The target is a glutathione transferase from Kangiellaceae.

Target sequence: MSALEQPILVSHKLCPFVQRSVITLLHKKIDFTIEYISLERKPDWFVEISPLGKVPLLRIKDTVLFESAVINEYLDETHGEPMLPKDPLEKAEHRSWIEFSSSINNIQFQLTQARREETFSKIEEDLNKKLAHLEKRIGDKGFFNGKEFSLVDSSFAPFLMRSKILAENTGVDTVSDYKKLQKWRENLLSLPEVKKSVVKDFEDLYMESIYERGGYLADQ

Starting minibinder sequence: MTLREVYNRMSPEDQRDFERMAAAYQEWMGGLDISFDEEVPRESLVEFFQFLGMSPEDIERVRR

The predicted pose of the binder on its target:
């Protein structure tokens, strides 16, 4: 009973969508338990409660929530100061950019898997088109929409963290042409809730995963 | 058609490559979006293989 009053976030160490929810939990100062599972050999209890068989999954009271955006909106509605705007149109626009960040995470994954230079270059070109839109939209006051940290910021932080790790280990910096995105990355990666959103050896685990797959990026 | 049907028709080498890419995808995406035995449109399988990072030539070869 008492153990079930604290939220349990079901996780995998490398998943950026889980990381969004960890950042939100930490920013909101919510006490939670994190439970790491194997996605290759999912435990029976996870299979029983997870309709999609995916992480993140949040267990809270007698309810299971899934989809990182849904989880994070619940946390925002129930804890602390709002991270989404109250105005319905502004909120909808922020939710659009949160969905956009999911596409960015998918494209970043595809970059790490591309085996040929031609395929890698096409994916990089597509990413650049999206990053140009983001660069135009992002504010210049520290975070996505001004001075205050939002759910858009927590949603993009995983991409920006990984972009920095890739730049440092491979020399490929996907945001090198975008000065506002570079500054935004610096701001986000300086935050304790972002630094603590991954395991201590995350950079090593992330790069080991990439090198083991042996794609084009791994040879840089 | 199902992902299992496509997988079972792959060469052993292609099966190993698929398994590597699918494992990486699960780690990154938090799971797979397609079950192995679910009937899905061909277009959905093509899109899935593209997300795994397969080239158009390899996709065409394995889905035949």
């Amino acid at each position: 009973m008492s153990a079930l009053e604290q939220p349990i976030l079901v996780s995998h160490k490398l998943c950026p969508f889980v990381q969004r929810s960890v950042i939100t939990l930490l920013h909101k100062k919510i006490d939670f338990t994190i439970e790491y599972i194997s996605l290759e050999r999912k435990p029976d209890w996870f299979v029983e409660i997870s309709p999609l068989g995916k992480v993140p999954l949040l267990r809270i009271k007698d309810t299971v929530l899934f989809e990182s955006a849904v989880i994070n909106e619940y946390l925002d509605e129930t804890h602390g100061e709002p991270m989404l705007p109250k105005d319905p149109l502004e909120k909808a626009e922020h939710r659009s950019w949160i969905e956009f960040s999911s596409s960015i995470n998918n494209i970043q994954f595809q970059l790490t898997q591309a085996r040929r230079e031609e395929t890698f270059s096409k994916i990089e070109e597509d990413l650049n088109k999206k990053l140009a839109h983001l660069e135009k939209r992002i504010g210049d006051k520290g975070f996505f929409n001004g001075k205050e940290f939002s759910l858009v910021d927590s949603s993009f932080a995983p991409f920006l963290m990984r972009s920095k790790i890739l730049a440092e280990n491979t020399g490929v910096d996907t945001v090198s042409d975008y000065k506002k995105l570079q500054k935004w990355r610096e701001n986000l990666l300086s935050l304790p809730e972002v630094k603590k959103s991954v395991v201590k050896d995350f950079e090593d685990l992330y790069m080991e995963s990439i090198y083991e797959r042996g794609g084009y990026l791994a040879d840089q | 058609m199902t992902l299992r049907e496509v997988y079972n028709r792959m060469s052993p080498e292609d099966q190993r490559d698929f398994e590597r890419m699918a494992a990486a995808y699960q780690e990154w995406m938090g799971g797979l979006d397609i079950s192995f035995d679910e009937e899905v449109p061909r277009e959905s399988l093509v899109e899935f293989f593209q997300f795994l990072g397969m080239s158009p030539e390899d996709i065409e070869r394995v889905r035949r």

All structures here, and all judgments of stronger or weaker binding, are computed rather than measured.

With the starting binder as the baseline, is predicted binding better after Q26L+D58G, or not?

Result: No, it's worse. The binder's Q26, in helix 2, rests against target L39, while its D58, in helix 4, has no stable partner. Leucine might seem a natural match for another leucine, but the variant cannot be placed reliably on the target, so contacts do not explain the drop.

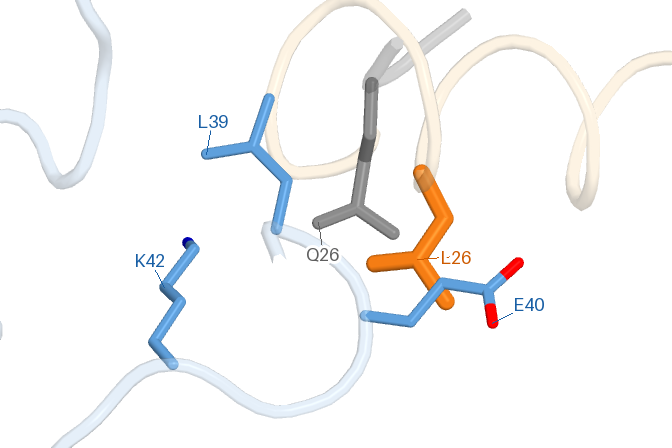
Q26L near target L39, E40 and K42, with the old side chain gray, the new one orange and target residues blue. Each close-up shows one of several predicted models, with close polar atoms joined by dashes; the text goes by what most predictions agree on, which may be fewer bonds.

Is Y25W+E27F an upgrade over the baseline?

Result: No, it's a predicted downgrade. In the binder's helix 2, Y25 lies against target F109, and E27 against target H12 and L14. The variant's position is uncertain. Both mutations add bulk and one removes a charge, so either could spoil the fit.

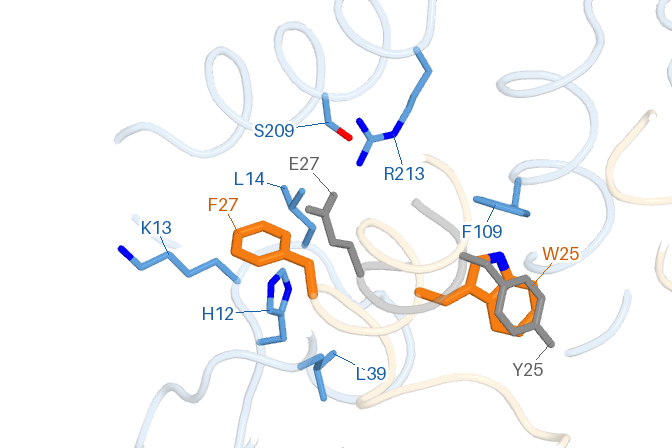
Y25W+E27F laid onto the baseline's pose, with target H12, L14 and F109.

Suppose you are deciding whether to order M29R+F51I. Does it bind better or worse than the baseline?

Result: Neither; predicted binding is about the same, so the baseline stays. Binder M29 contacts target F17, N106 and F109. Arginine keeps F17 and hydrogen-bonds to the backbone of target V55, but brings its positive charge close to target K54. Binder position 51, in helix 3, only grazes the target either way, while binder W28 trades some partners for others. The gains and losses may cancel.

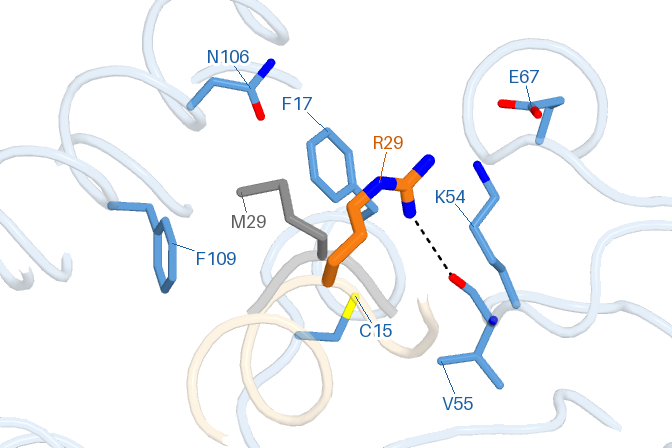
M29R among target F17, K54, V55, N106 and F109.

What is your verdict on R20D+A24E: tighter, looser or the same?

Result: Looser, by prediction. In the binder's helix 2, R20 has no lasting contact and A24 just brushes target F109 and Q113. No dependable placement emerges for the variant. Glutamate may be too large or too polar for alanine's place, though neither mutation is tested alone.

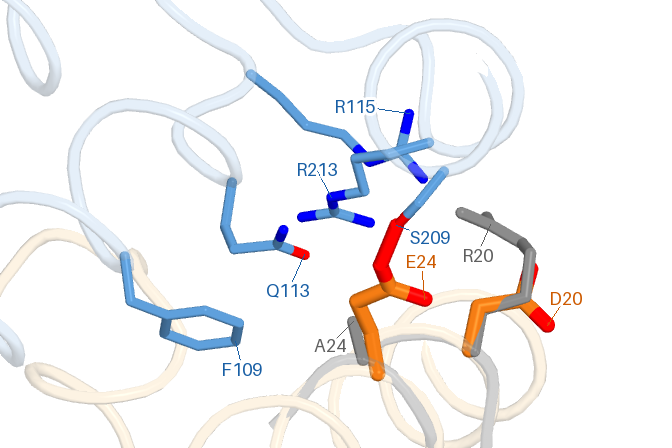
R20D+A24E with target F109, Q113, R115 and R213.

Is binding expected to be better after Q26E+S55D, or not?

Result: Not better; it's essentially unchanged, and neither mutation is kept. Binder E26 gives up target L39 for a salt bridge to target K42. In a binder loop, S55 only skims target R116, whereas D55 forms a salt bridge with it and hydrogen-bonds to target T119. Binder D58 also pairs with R116. However, binder W28 loses target Q108 and R162, which may offset these gains.

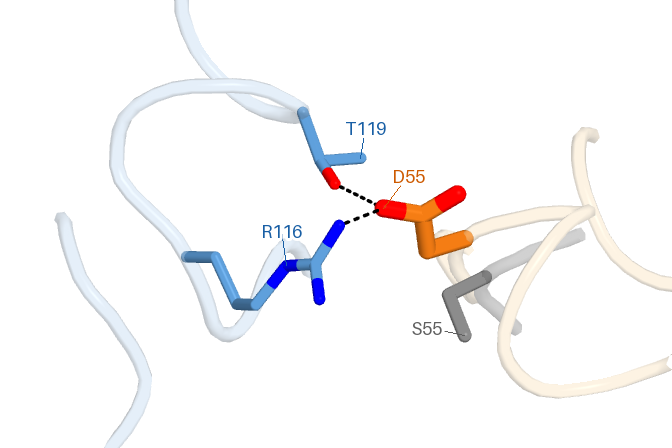
S55D beside target R116 and T119.

Does G31E+D33E upgrade the baseline?

Result: No, the prediction is a downgrade. In the binder loop after helix 2, G31 lightly touches target L39, G53 and K54, and D33 forms a salt bridge with that lysine. The new contacts are uncertain. Extra negative charge looks attractive beside a lysine, but this loop may have little room for longer side chains.

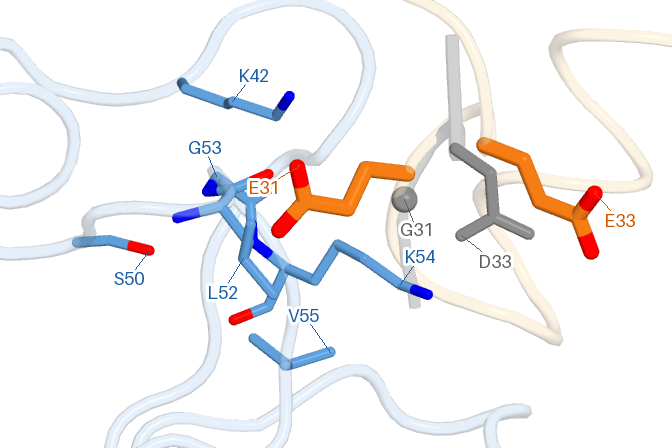
G31E+D33E laid onto the baseline's pose, near target G53, K54 and V55.

If you order R20D+S55Y, should you expect better or worse binding?

Result: Worse; predicted binding drops. Binder R20 has no steady partner and binder S55 hardly reaches target R116. With no trustworthy model of the new complex, the cause stays open. R20D has now appeared in two poorer variants, but always with another mutation.

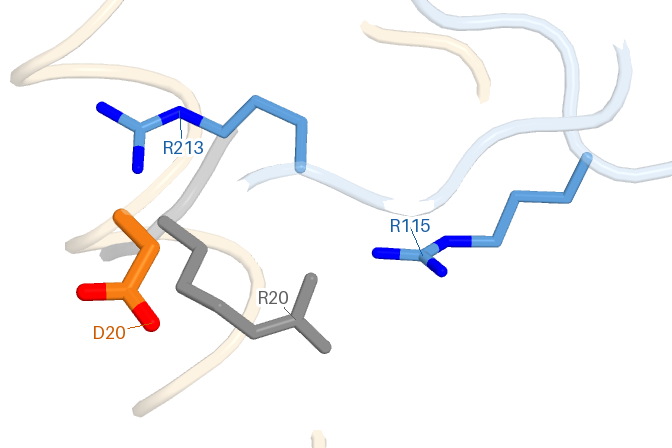
R20D laid onto the baseline's pose, with target R115 and R213.

Is binding tighter, looser or the same with F51K+S55D?

Result: Tighter, as modelled, and this becomes the baseline. Binder D55 again makes a salt bridge to target R116 and a hydrogen bond to target T119. Where binder F51 grazes target F109 and Q110, K51 settles against target N106. Binder W28 shifts toward target L14, S209 and I210. Aspartate suits its positive, polar neighbors, but S55D brings no net gain alongside Q26E, so the credit belongs to the pair.

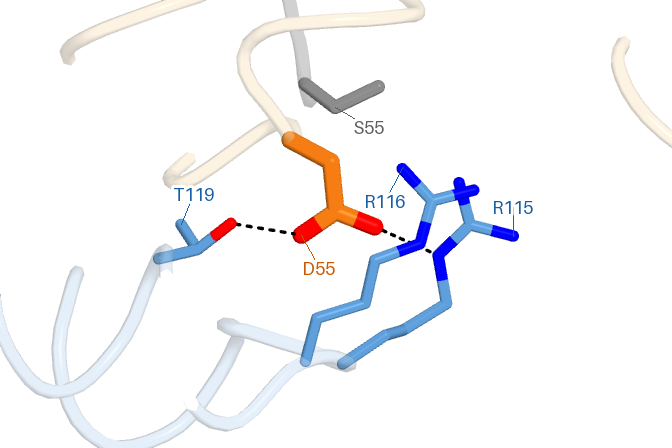
S55D with target R115, R116 and T119.

Is predicted binding better after G31D+M54N, or not?

Result: No, it's far worse. Both sit in binder loops, G31 close to target G53 and K54, and M54 without a regular contact. The variant has no reliable bound position. This second loss with an acid at position 31 suggests that glycine's small size or flexibility matters.

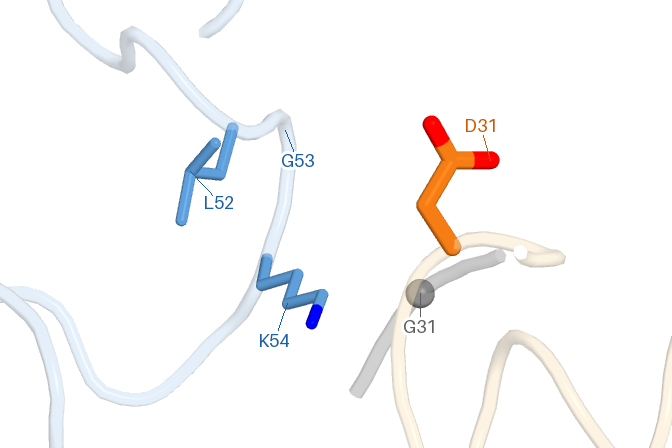
G31D beside target L52, G53 and K54.

Would you call W28K+M29H an upgrade?

Result: No, it's a large predicted downgrade. Binder W28 nestles among target L14, F109, T112, Y206, S209 and I210, while binder M29 meets target F17 and N106. Where the replacements sit is unclear, but lysine and histidine are probably too polar to take over this largely hydrophobic packing from helix 2.

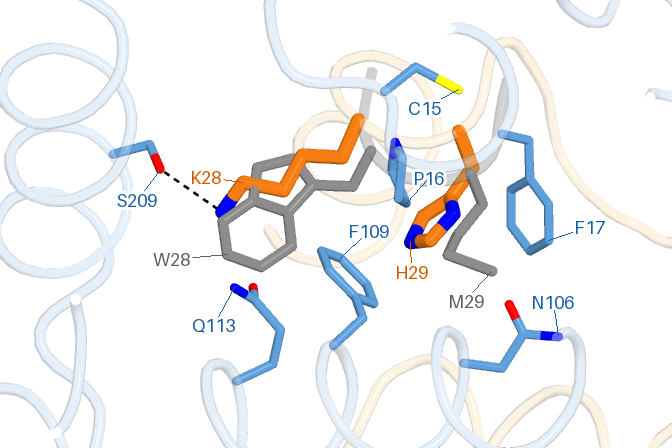
W28K+M29H with target P16, F17, N106, F109 and S209.

You are considering an order for A22K+E57D. Does it bind better or worse?

Result: Better; computed binding improves, and both mutations join the baseline. Binder position 22, in helix 2, has no stable contact before or after. In helix 4, shortening E57 to aspartate reduces a salt bridge with target R116 to a glancing touch. These contacts do not account for the gain.

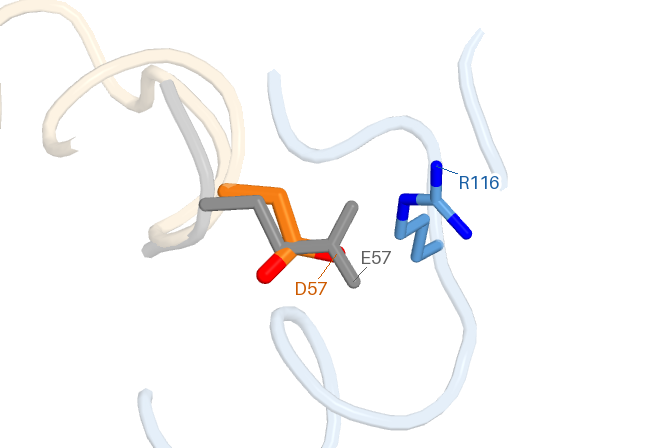
E57D beside target R116.

What is the verdict on E27Q+R61E: tighter, looser or the same?

Result: Much looser, by prediction. Binder E27 makes a backbone hydrogen bond to target H12 but sits near the like charge of target E40. Q27 loses that bond and forms one with E40, seemingly a fair trade. Binder position 61, in helix 4, stays off the interface. Elsewhere, binder W28 loses its hydrogen bond to target S209, and binder P56 leaves target T119. These losses may contribute, but hardly explain so large a fall.

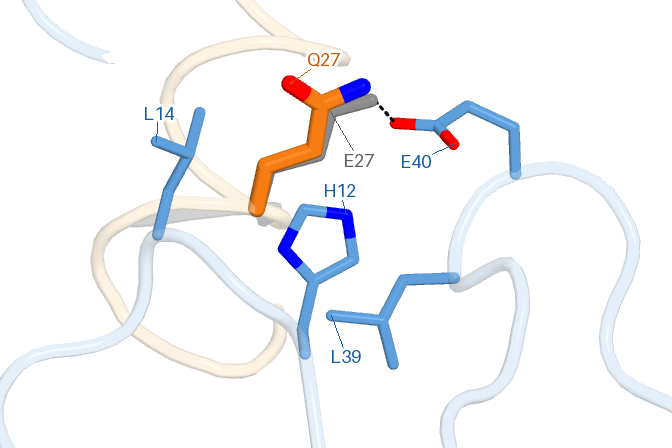
E27Q among target H12, L14, L39 and E40.

Is modelled binding better after M21R+R63L, or not?

Result: Better, yes, and both are carried forward. In helix 2, binder M21 leans on target R213, whereas R21 hydrogen-bonds to the backbone of target Q113, despite the nearby positive charge of target R115. Target R213 switches its salt bridge from binder D17 to E27 and meets binder A24. Position 63, in the binder's helix 4, makes no steady contact either way, so the rearrangement around position 21 is the likelier explanation.

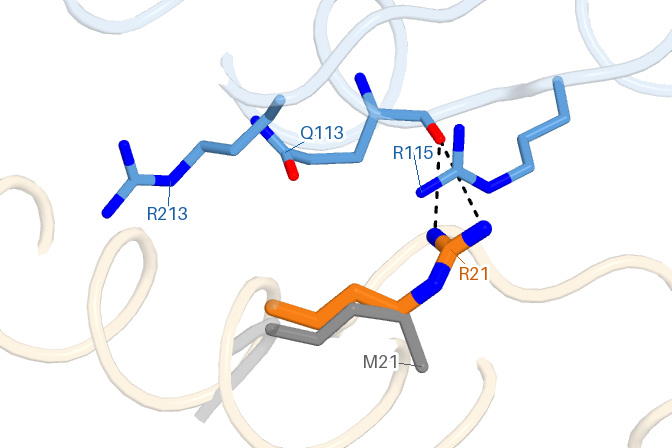
M21R with target Q113, R115 and R213.

Is R21A+M54R an upgrade over this baseline?

Result: No, it's a computed downgrade. Binder A21 lacks the hydrogen bond to target Q113, and the salt bridge from binder E27 to target R213 disappears too. Binder position 54 just brushes target T119 with either side chain. This supports a role for R21 without isolating it.

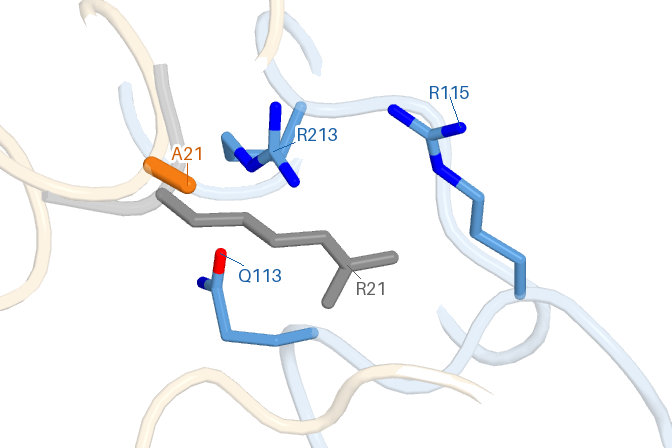
R21A with target Q113, R115 and R213.

Would ordering G31I+Q50T get you better or worse binding?

Result: Worse; predicted binding drops sharply. Binder I31 presses against target K54, but binder G30 loses its backbone hydrogen bond to target V55, and binder D33 its salt bridge to K54. Position 50, in the binder's helix 3, only skims target Q110 before and after. The branched side chain probably pushes the loop out of position.

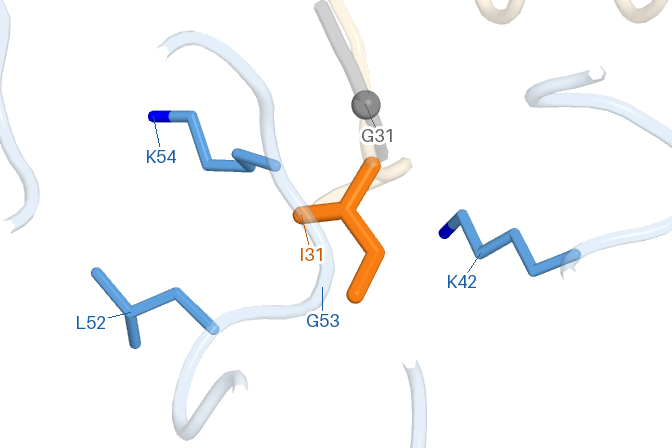
G31I near target L52, G53 and K54.

Tighter, looser or the same: what does G30N+K51F do?

Result: Far looser, as modelled. Binder N30 lies against target K54 and V55, but without glycine's backbone hydrogen bond to V55. The restored binder F51 meets target N106, whereas K51 in this baseline only grazes target F109 and Q110. Losing the loop's hydrogen bond is a plausible cause, though undoing F51K may also cost something.

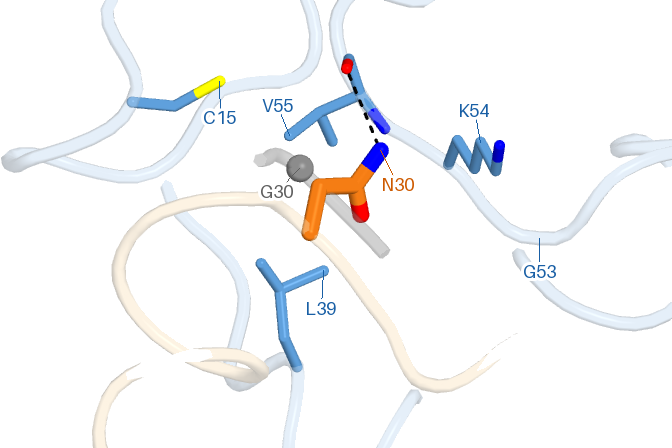
G30N near target G53, K54 and V55.

Is predicted binding better after R20K+W28Y, or not?

Result: Yes, it's better, and this is the new baseline. Binder Y28 keeps tryptophan's packing with target P16, F109, R162 and Y206 and adds a hydrogen bond to target Q108. A ring bearing a hydroxyl seems to suit this partly polar pocket. Binder K20 retains a backbone hydrogen bond to target R213 and no longer puts a like charge beside target R115. Either mutation could help.

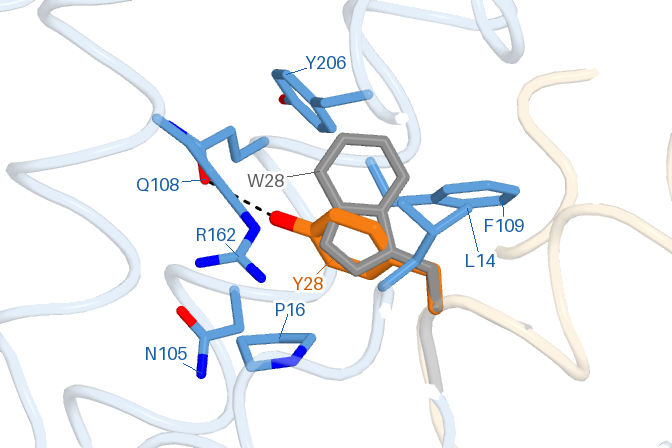
W28Y among target P16, Q108, F109, R162 and Y206.

Does Y28V+G53S count as an upgrade?

Result: No, it's a predicted downgrade. Binder V28 reaches only target F109, giving up the rest of the pocket. In a binder loop, S53 turns glycine's faint contacts into packing with target Q110, Q113 and A114, plus a hydrogen bond to the Q110 backbone. Binder K20 and R21, however, lose their hydrogen bonds. Serine's gains apparently cannot make up for these losses and an underfilled pocket.

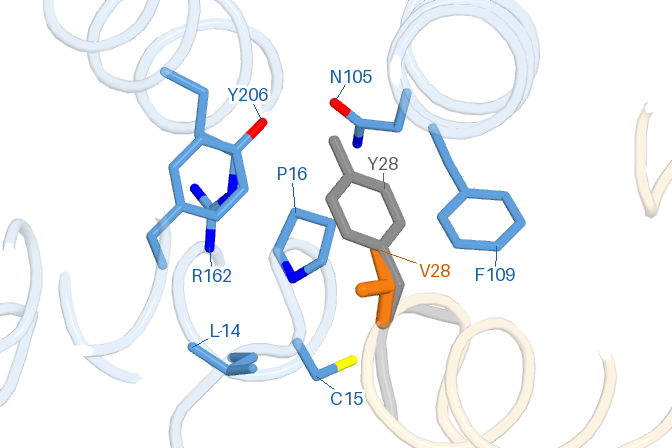
Y28V among target P16, F109, R162 and Y206.

The best design overall carries R20K+M21R+A22K+W28Y+F51K+S55D+E57D+R63L. It is predicted to bind far better than the start, and its interface is modelled with confidence.

Final sequence: MTLREVYNRMSPEDQRDFEKRKAAYQEYMGGLDISFDEEVPRESLVEFFQKLGMDPDDIERVLR

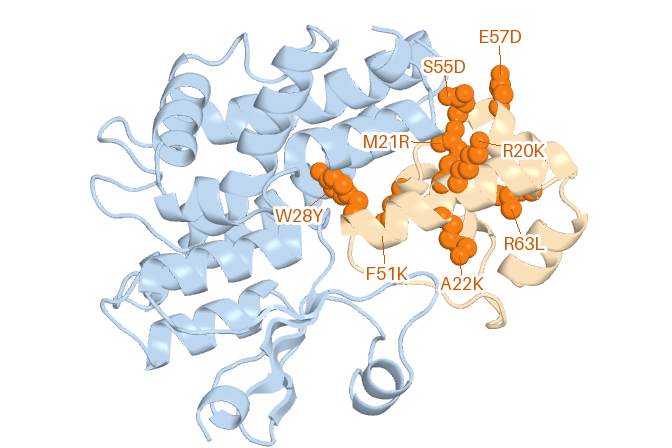
The whole final complex, with the target pale blue, the binder pale orange and side chains that differ from the start as orange spheres.

The predictions favor a binder whose helix 2 supplies a mostly hydrophobic center. Position 28 wants a large aromatic side chain in the pocket formed by target P16, F109, R162 and Y206, with tyrosine also hydrogen-bonding to target Q108. Binder A24 and Y25 cover target F109, and binder M29 meets target F17 and N106, although arginine is tolerated there in one variant.

Around that center, they favor well-placed polar side chains. Binder R21 reaches the backbone of target Q113, and binder K51 rests on target N106. Acidic residues answer the target's positive charges: in the final model, binder D17 pairs with target R115, E27 with target R213, D33 with target K54, and D55 and D57 with target R116.

They also favor keeping binder G30 and G31, which probably let the loop's backbone bond to target V55. Avoid side chains at those glycines, a small or charged residue at position 28, and removing the acid at position 27. Because every variant pairs two mutations, each of these preferences remains an inference.